The target is monooxygenase YcnE from Saezia sanguinis: MTNQIIIVAALSVKPECKQEVLQFLKGLIEKSREETGNIQYNLHQSTTDANKLTFIEIWESQKAVDTHGQTPHFKAFEAFIKDKVDALSIELMQKII

The starting antibody Fv, numbered sequentially along each chain, is: VH: QVQLVQSGAEVKKPGASVKVSCKASGYSLLYYALSWVRQAPGQGLEWMGVIDSLGNANYAQKLQGRVTMTTDTSTSTAYMELRSLRSDDTAVYYCARLFFLYFDVWGQGTTVTVSS VL: DIQMTQSPSSLSASVGDRVTITCRASEDIDDYLSWYQQKPGKAPKLLIYAADDLETGVPSRFSGSGSGTDFTLTISSLQPEDFATYYCQQSYSGTTFGQGTKLEIK

The predicted pose of the binder on its target:
Amino acid sequence: MTNQIIIVAALSVKPECKQEVLQFLKGLIEKSREETGNIQYNLHQSTTDANKLTFIEIWESQKAVDTHGQTPHFKAFEAFIKDKVDALSIELMQKII
Amino acid sequence: QVQLVQSGAEVKKPGASVKVSCKASGYSLLYYALSWVRQAPGQGLEWMGVIDSLGNANYAQKLQGRVTMTTDTSTSTAYMELRSLRSDDTAVYYCARLFFLYFDVWGQGTTVTVSS
Amino acid sequence: DIQMTQSPSSLSASVGDRVTITCRASEDIDDYLSWYQQKPGKAPKLLIYAADDLETGVPSRFSGSGSGTDFTLTISSLQPEDFATYYCQQSYSGTTFGQGTKLEIK
């Protein structure tokens, strides 16, 4: 019924880093969309805070999420992003209705 | 392959502290909270607390003030430190990955013996 | 604090038997209940989540049922590898384990 996992990942990007972050995230998105278990991998900008960027992702399964977290492109994101944001939050969800 | 691998057995005297490590592989600590659960000899499972992917921890009331849980995402390792050890802290200590509201992956356990 | 009480505390059964273990919550926990199996010297292993959902890789002879305060773990045809201690866990408010049910070979 609901093996799919939705991920909402919000980044509050430091204003001076926004352009370099967007450039990096383009590559992350391309590689993530190529993964077998990825259904959706989209980046969104807040309508009230231009420095708040949010991924909304859909994965086929928990296993697909675990695999994604071990890819070279996700590990590169982890290393790149840590000094570029004021906040990072990631929440895994399942659709219930 | 998802697994949690814990540090080795410890023998401590009353009043000492112990710090147990739990190394995660096969997934990212950014996606899951991690709990610690202990089991005294011949006894059941006792939840100790949880640390979320943001580094915020919540502890069982009876352990408040004596326990600290931390993570180091650069090494994919979680830590649990229990201070002011007593003989009734002798137990096997497990780390466990929280998926939603249940523990889907467990470490192998770390035996901590507190004796004079 | 939600207390979880398992029954029986221990149980002897033969291979091929149908086994039922119960878990009672001190207040309504909806379906926020899981079951774990633990063999001597080993870590617990998740069997059932959300009261009746089977974890991946768990044999279909295991099943869970119940909601509210009364929950049941059933093993339809006991196998030699099923002799272990079983724990329920509530996750409605905090985390509490039952005291365990030891299943022994008769």

All structures and binding outcomes here are computed predictions, not measurements.

Could you say whether heavy-chain L98V is a favourable change for binding? L98 lies in CDR-H3 and has no steady contact with the target.

Result: Yes, it is predicted to be favourable, and it joins the parent sequence. V98 has no steady contact either, so the contacts do not explain the gain. The smaller, branched side chain may help the loop settle.

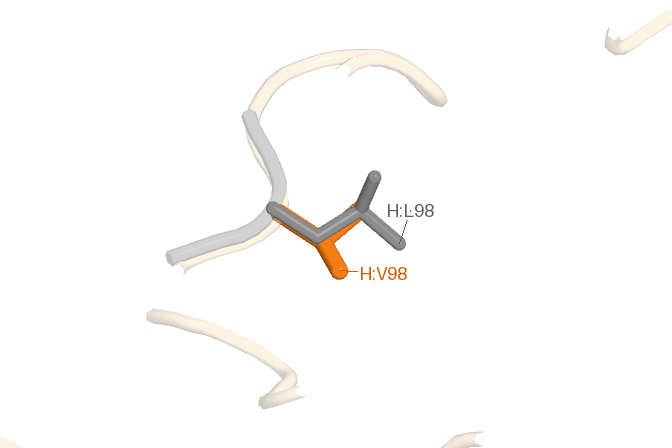
Heavy-chain L98V has no target residue near enough to draw; close-ups show the old side chain in gray, the new in orange and target residues in blue. Dashes in these pictures mark polar contacts in a single prediction; the description keeps to bonds found in a majority of the models.

Is heavy-chain L101R bad news for binding? L101, also in CDR-H3, makes no lasting contact with the target.

Result: No, the prediction is neither good nor bad, and the parent sequence keeps L101. Arginine finds no steady partner on the target, which probably explains why adding a charge matters so little.

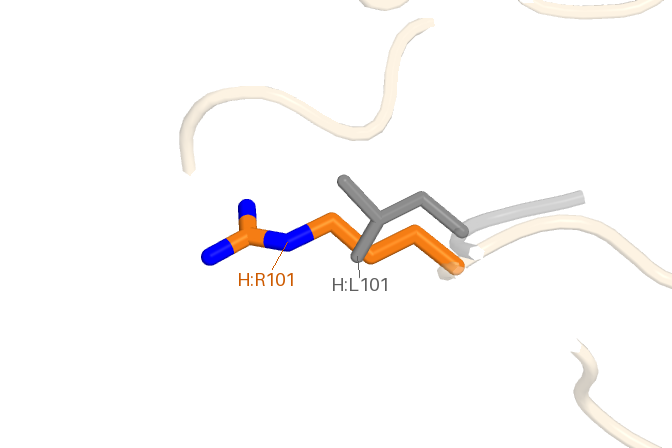
Heavy-chain L101R, with no target residue close enough to show.

Does binding rise after heavy-chain Y32D? In CDR-H1, Y32 hydrogen-bonds to target D66 and rests against both D66 and L92.

Result: No, predicted binding falls sharply, and Y32 stays. The candidate cannot be placed reliably on the target. Aspartate removes the ring and would bring a negative charge near target D66, so lost packing and repulsion may both contribute.

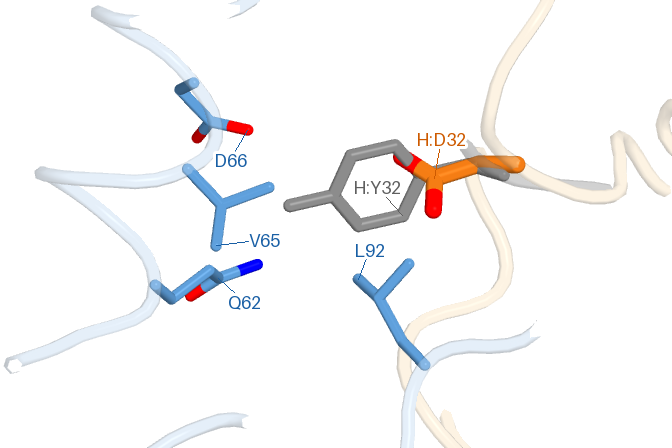
Heavy-chain Y32D laid onto the parent's pose, with target Q62, V65, D66 and L92.

True or false: heavy-chain F100Y makes the antibody a weaker binder? F100 in CDR-H3 lies against target strand residues I5, L92, M93 and Q94.

Result: True, it is predicted to become weaker, so the mutation is dropped. Y100 touches only target Q94. The added hydroxyl may be too bulky or too polar for this largely hydrophobic patch.

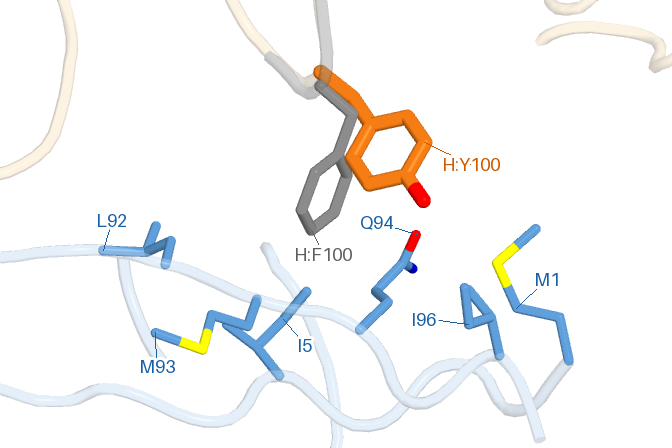
Heavy-chain F100Y beside target I5, L92, M93 and Q94.

Is binding diminished in the heavy-chain Y31L candidate? Y31 in CDR-H1 reaches target I7, V65, H68, F74, I90 and L92, and hydrogen-bonds to H68.

Result: No, modelled binding is enhanced, and Y31L joins L98V in the parent sequence. L31 retains only target F74 and I90. Meanwhile, heavy-chain L30 and L54 both pick up target L88, and L30 loses touch with target E78. Leucine suits hydrophobic neighbours, and its smaller size may let the loops sit more comfortably against the strand. A side chain that touches more residues does not necessarily fit better.

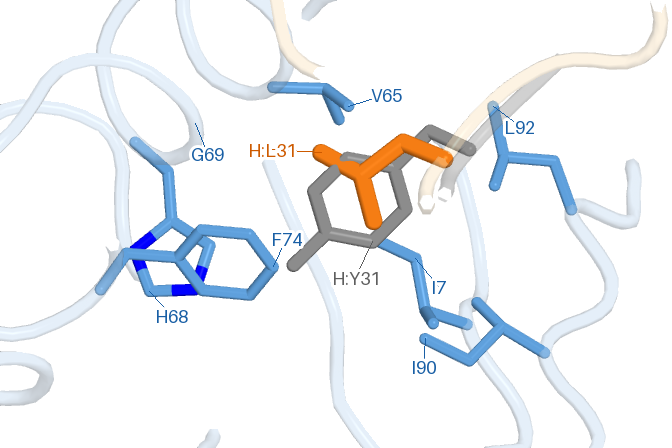
Heavy-chain Y31L among target I7, V65, H68, F74, I90 and L92.

Does heavy-chain F99K make the antibody stick better? The ring of F99, in CDR-H3, nestles against target I5, Q62 and L92.

Result: No, predicted binding is much worse, and F99 is retained. No dependable binding arrangement emerges. A flexible, charged lysine is probably a poor substitute for a broad nonpolar ring beside isoleucine and leucine.

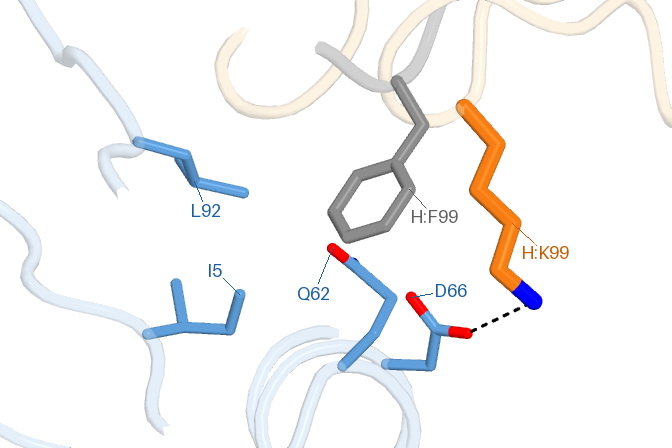
Heavy-chain F99K with target I5, Q62, D66 and L92.

Would heavy-chain Y27N be a favourable change? Y27 in CDR-H1 leans on target D66 and forms a backbone hydrogen bond to target Q70.

Result: No, it is predicted to be strongly unfavourable and is discarded. The antibody's position on the target becomes uncertain. A backbone bond needs no particular side chain in principle, so the likelier cause is the loss of the ring that lies against the target helix.

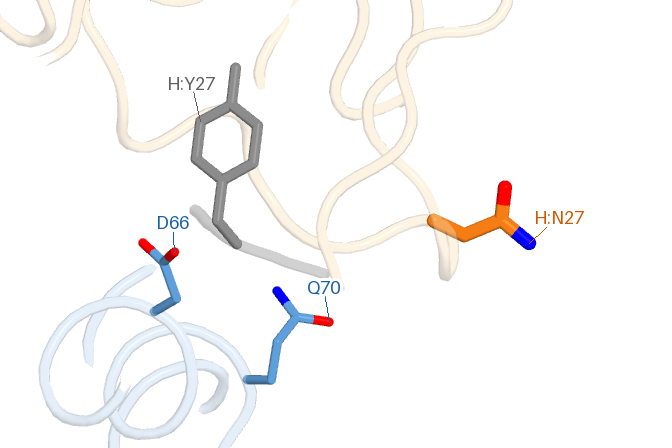
Heavy-chain Y27N laid onto the parent's pose, near target D66 and Q70.

Does heavy-chain R97N spell bad news for binding? R97 in CDR-H3 forms a salt bridge with target D66.

Result: Yes, the prediction is very bad news, and R97 remains. The modelled complex has no trustworthy arrangement. Asparagine is shorter and uncharged, so it cannot replace the salt bridge, which probably helps anchor the antibody.

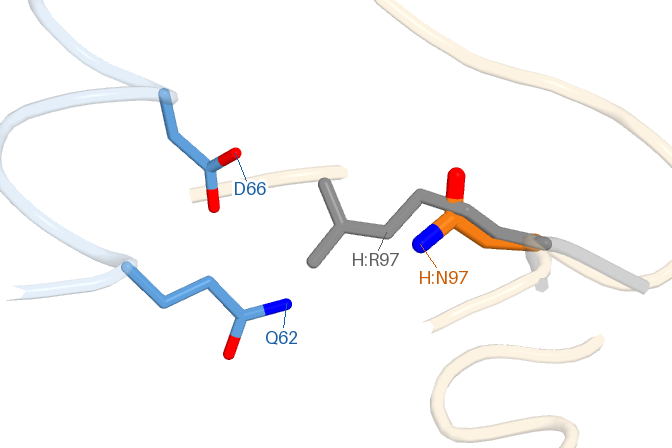
Heavy-chain R97N laid onto the parent's pose, near target Q62 and D66.

Does binding go up after heavy-chain Y32Q? The parent's tyrosine spans target D66 and L92, with a hydrogen bond to D66.

Result: No, computed binding drops steeply, and the parent sequence is unchanged. As with aspartate, no convincing pose is found. Glutamine is neutral and can form hydrogen bonds, so charge repulsion cannot explain both losses. The position seems to need tyrosine's combination of a flat ring and a well-placed hydroxyl.

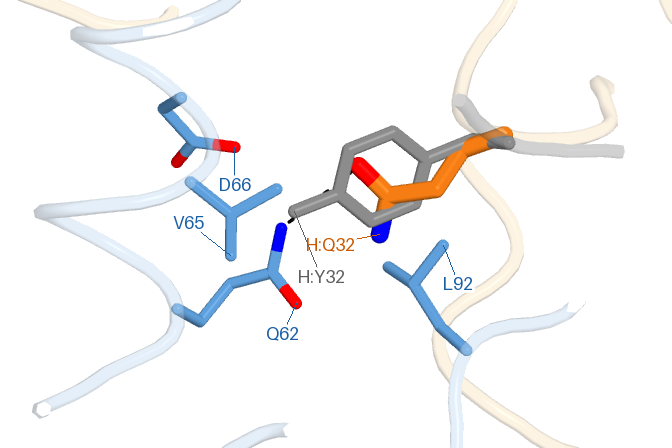
Heavy-chain Y32Q with target Q62, V65, D66 and L92.

True or false: heavy-chain F100L weakens binding? The phenylalanine here covers target I5, L92, M93 and Q94.

Result: False, the candidate is predicted to bind more strongly, and F100L is carried forward with L98V + Y31L. L100 holds on to target M93 and Q94 while giving up I5 and L92. Taken with the tyrosine result, this suggests a preference for a compact nonpolar side chain, though the contacts alone do not account for the gain.

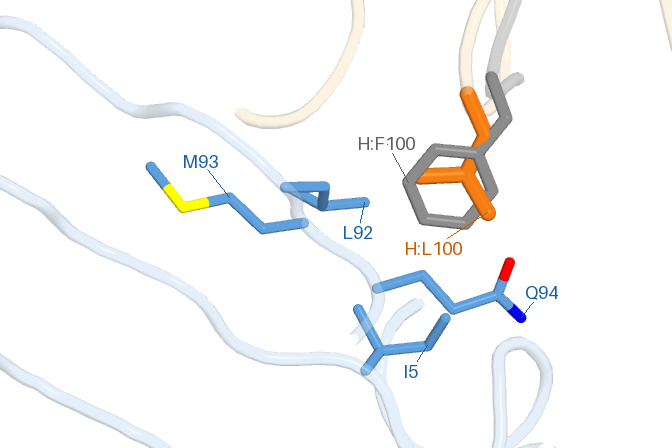
Heavy-chain F100L beside target I5, L92, M93 and Q94.

Is binding reduced in the heavy-chain F99V candidate? F99 bridges target I5 and L92 on the strands and Q62 on a helix.

Result: Yes, predicted binding is greatly diminished, and the mutation is set aside. V99 reaches only target Q62. Elsewhere, heavy-chain V2 and Y27 lose contact with target D66, and heavy-chain L31 loses target I90. Being hydrophobic is apparently not enough here: the ring's size seems to keep the wider interface seated.

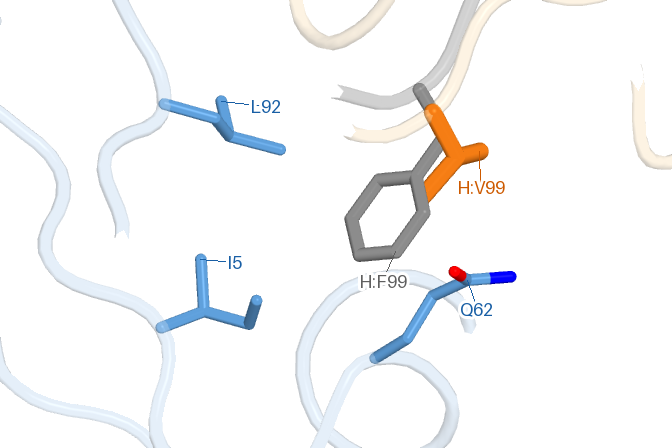
Heavy-chain F99V with target I5, Q62 and L92.

Does heavy-chain Y27H help the antibody hold the target? Y27 sits against target D66, with its backbone bond to target Q70.

Result: No, modelled binding is far worse, so Y27 stays. H27 preserves the backbone bond but no longer rests on D66, and neighbouring heavy-chain S28 loses target F74. Histidine's smaller, more polar ring probably supports the loop less well.

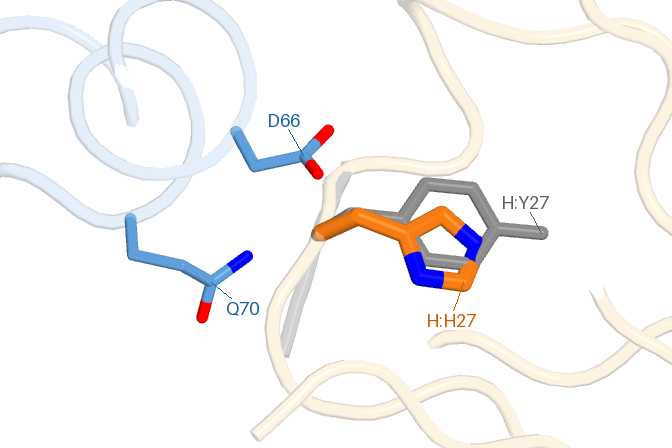
Heavy-chain Y27H near target D66 and Q70.

Could heavy-chain F99P be a favourable change? It replaces the CDR-H3 ring that meets target I5, Q62 and L92.

Result: No, it is predicted to be highly unfavourable and is not kept. The candidate has no well-defined placement. Like lysine and valine, proline lacks the large aromatic surface, and its constrained backbone may also distort the loop.

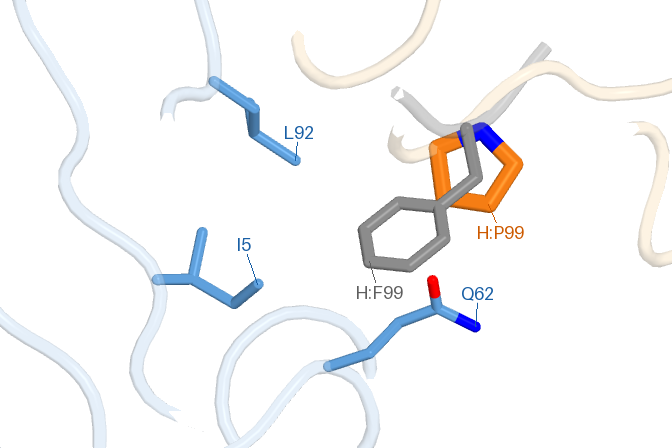
Heavy-chain F99P with target I5, Q62 and L92.

Is heavy-chain Y27F bad news for the antibody? The mutation removes the hydroxyl from the tyrosine that contacts target D66 and, through a backbone bond, Q70.

Result: No, it is predicted to be neither good nor bad, and the parent sequence keeps tyrosine. F27 preserves both interactions. Compared with asparagine and histidine, this suggests that the six-membered ring matters and the hydroxyl is dispensable.

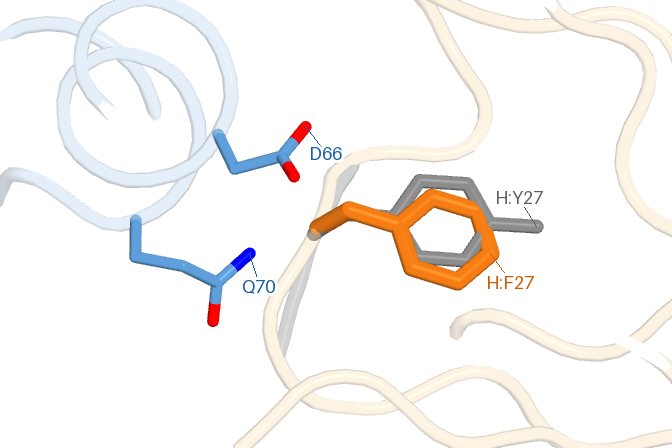
Heavy-chain Y27F near target D66 and Q70.

Does binding rise with heavy-chain S28T? S28 in CDR-H1 fits against target G69 and F74 and hydrogen-bonds to target E78.

Result: No, computed binding falls a long way, and serine is retained. T28 makes the same contacts, so they offer no explanation. The extra methyl group may crowd the target or strain the loop.

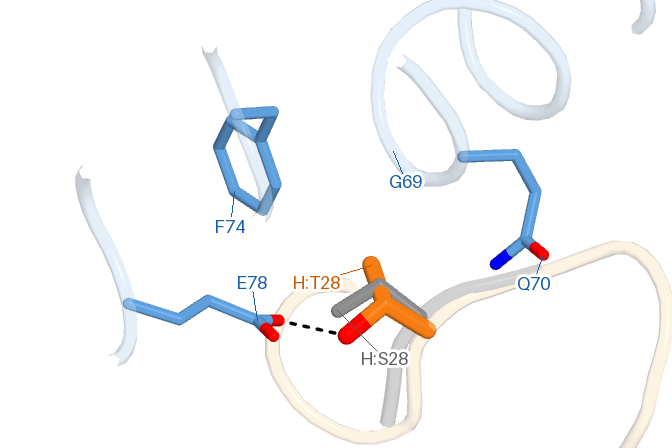
Heavy-chain S28T with target G69, Q70, F74 and E78.

True or false: heavy-chain Y27Q gives a weaker binder? In the parent sequence, Y27 lies on target D66 and shares a backbone bond with target Q70.

Result: True, it is predicted to be much weaker and is left out. No reliable pose remains. Glutamine is longer than asparagine, but extra reach evidently does not replace the flat surface that tyrosine and phenylalanine share.

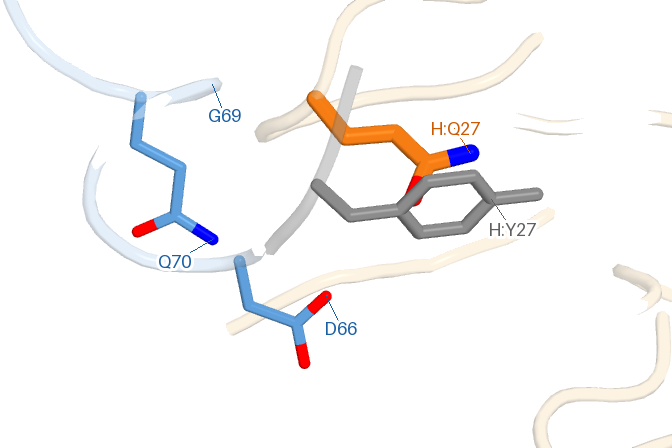
Heavy-chain Y27Q near target D66, G69 and Q70.

Is binding diminished by heavy-chain L54A? L54 in CDR-H2 touches target strand residues L88 and S89.

Result: No, predicted binding is about the same, and the parent sequence keeps L54. A54 meets only target S89, while heavy-chain S53 gains a hydrogen bond to the backbone of target I90. The new bond may offset the lost hydrophobic contact.

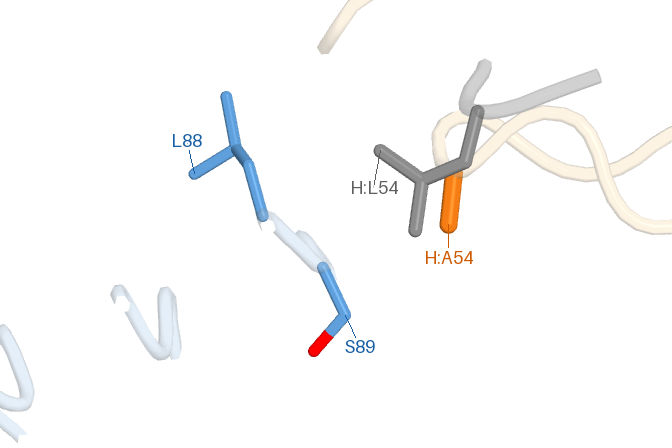
Heavy-chain L54A beside target L88 and S89.

The best design overall carries heavy-chain Y31L + L98V + F100L. It has a confidently modelled interface and is predicted to bind far better than the starting antibody: VH: QVQLVQSGAEVKKPGASVKVSCKASGYSLLLYALSWVRQAPGQGLEWMGVIDSLGNANYAQKLQGRVTMTTDTSTSTAYMELRSLRSDDTAVYYCARVFLLYFDVWGQGTTVTVSS VL: DIQMTQSPSSLSASVGDRVTITCRASEDIDDYLSWYQQKPGKAPKLLIYAADDLETGVPSRFSGSGSGTDFTLTISSLQPEDFATYYCQQSYSGTTFGQGTKLEIK

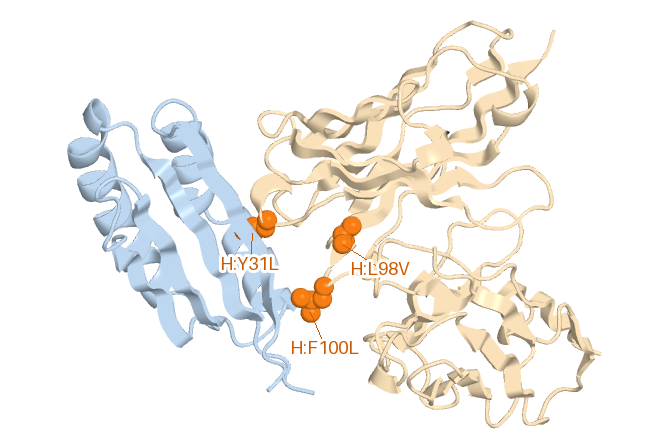
The final complex, with the target in pale blue, the antibody in pale orange and the side chains that differ from the start as orange spheres.

What does this target want from a binder? The predictions favour an interface carried by heavy-chain CDR-H1 and CDR-H3, with no steady light-chain contacts. Target D66 is its hub, best served by heavy-chain R97 for the salt bridge, Y32 for a ring and a hydrogen bond, and tyrosine or phenylalanine at 27. Heavy-chain 99 favours phenylalanine against target I5, Q62 and L92, and 28 favours a small serine bonded to target E78. Heavy-chain L30 on the hydrophobic patch and D104 bonded to target Q62 also take part, though neither is tested by mutation.

Elsewhere, the predictions favour smaller nonpolar side chains: leucine at heavy-chain 31 against target F74 and I90, leucine at 100 against target M93 and Q94, and valine at 98, away from direct contact. Heavy-chain 54 and 101 tolerate the changes tried. The changes to avoid are small or polar replacements for the heavy-chain rings at 27, 32 and 99, loss of the arginine at 97, and added bulk at 28 or 100.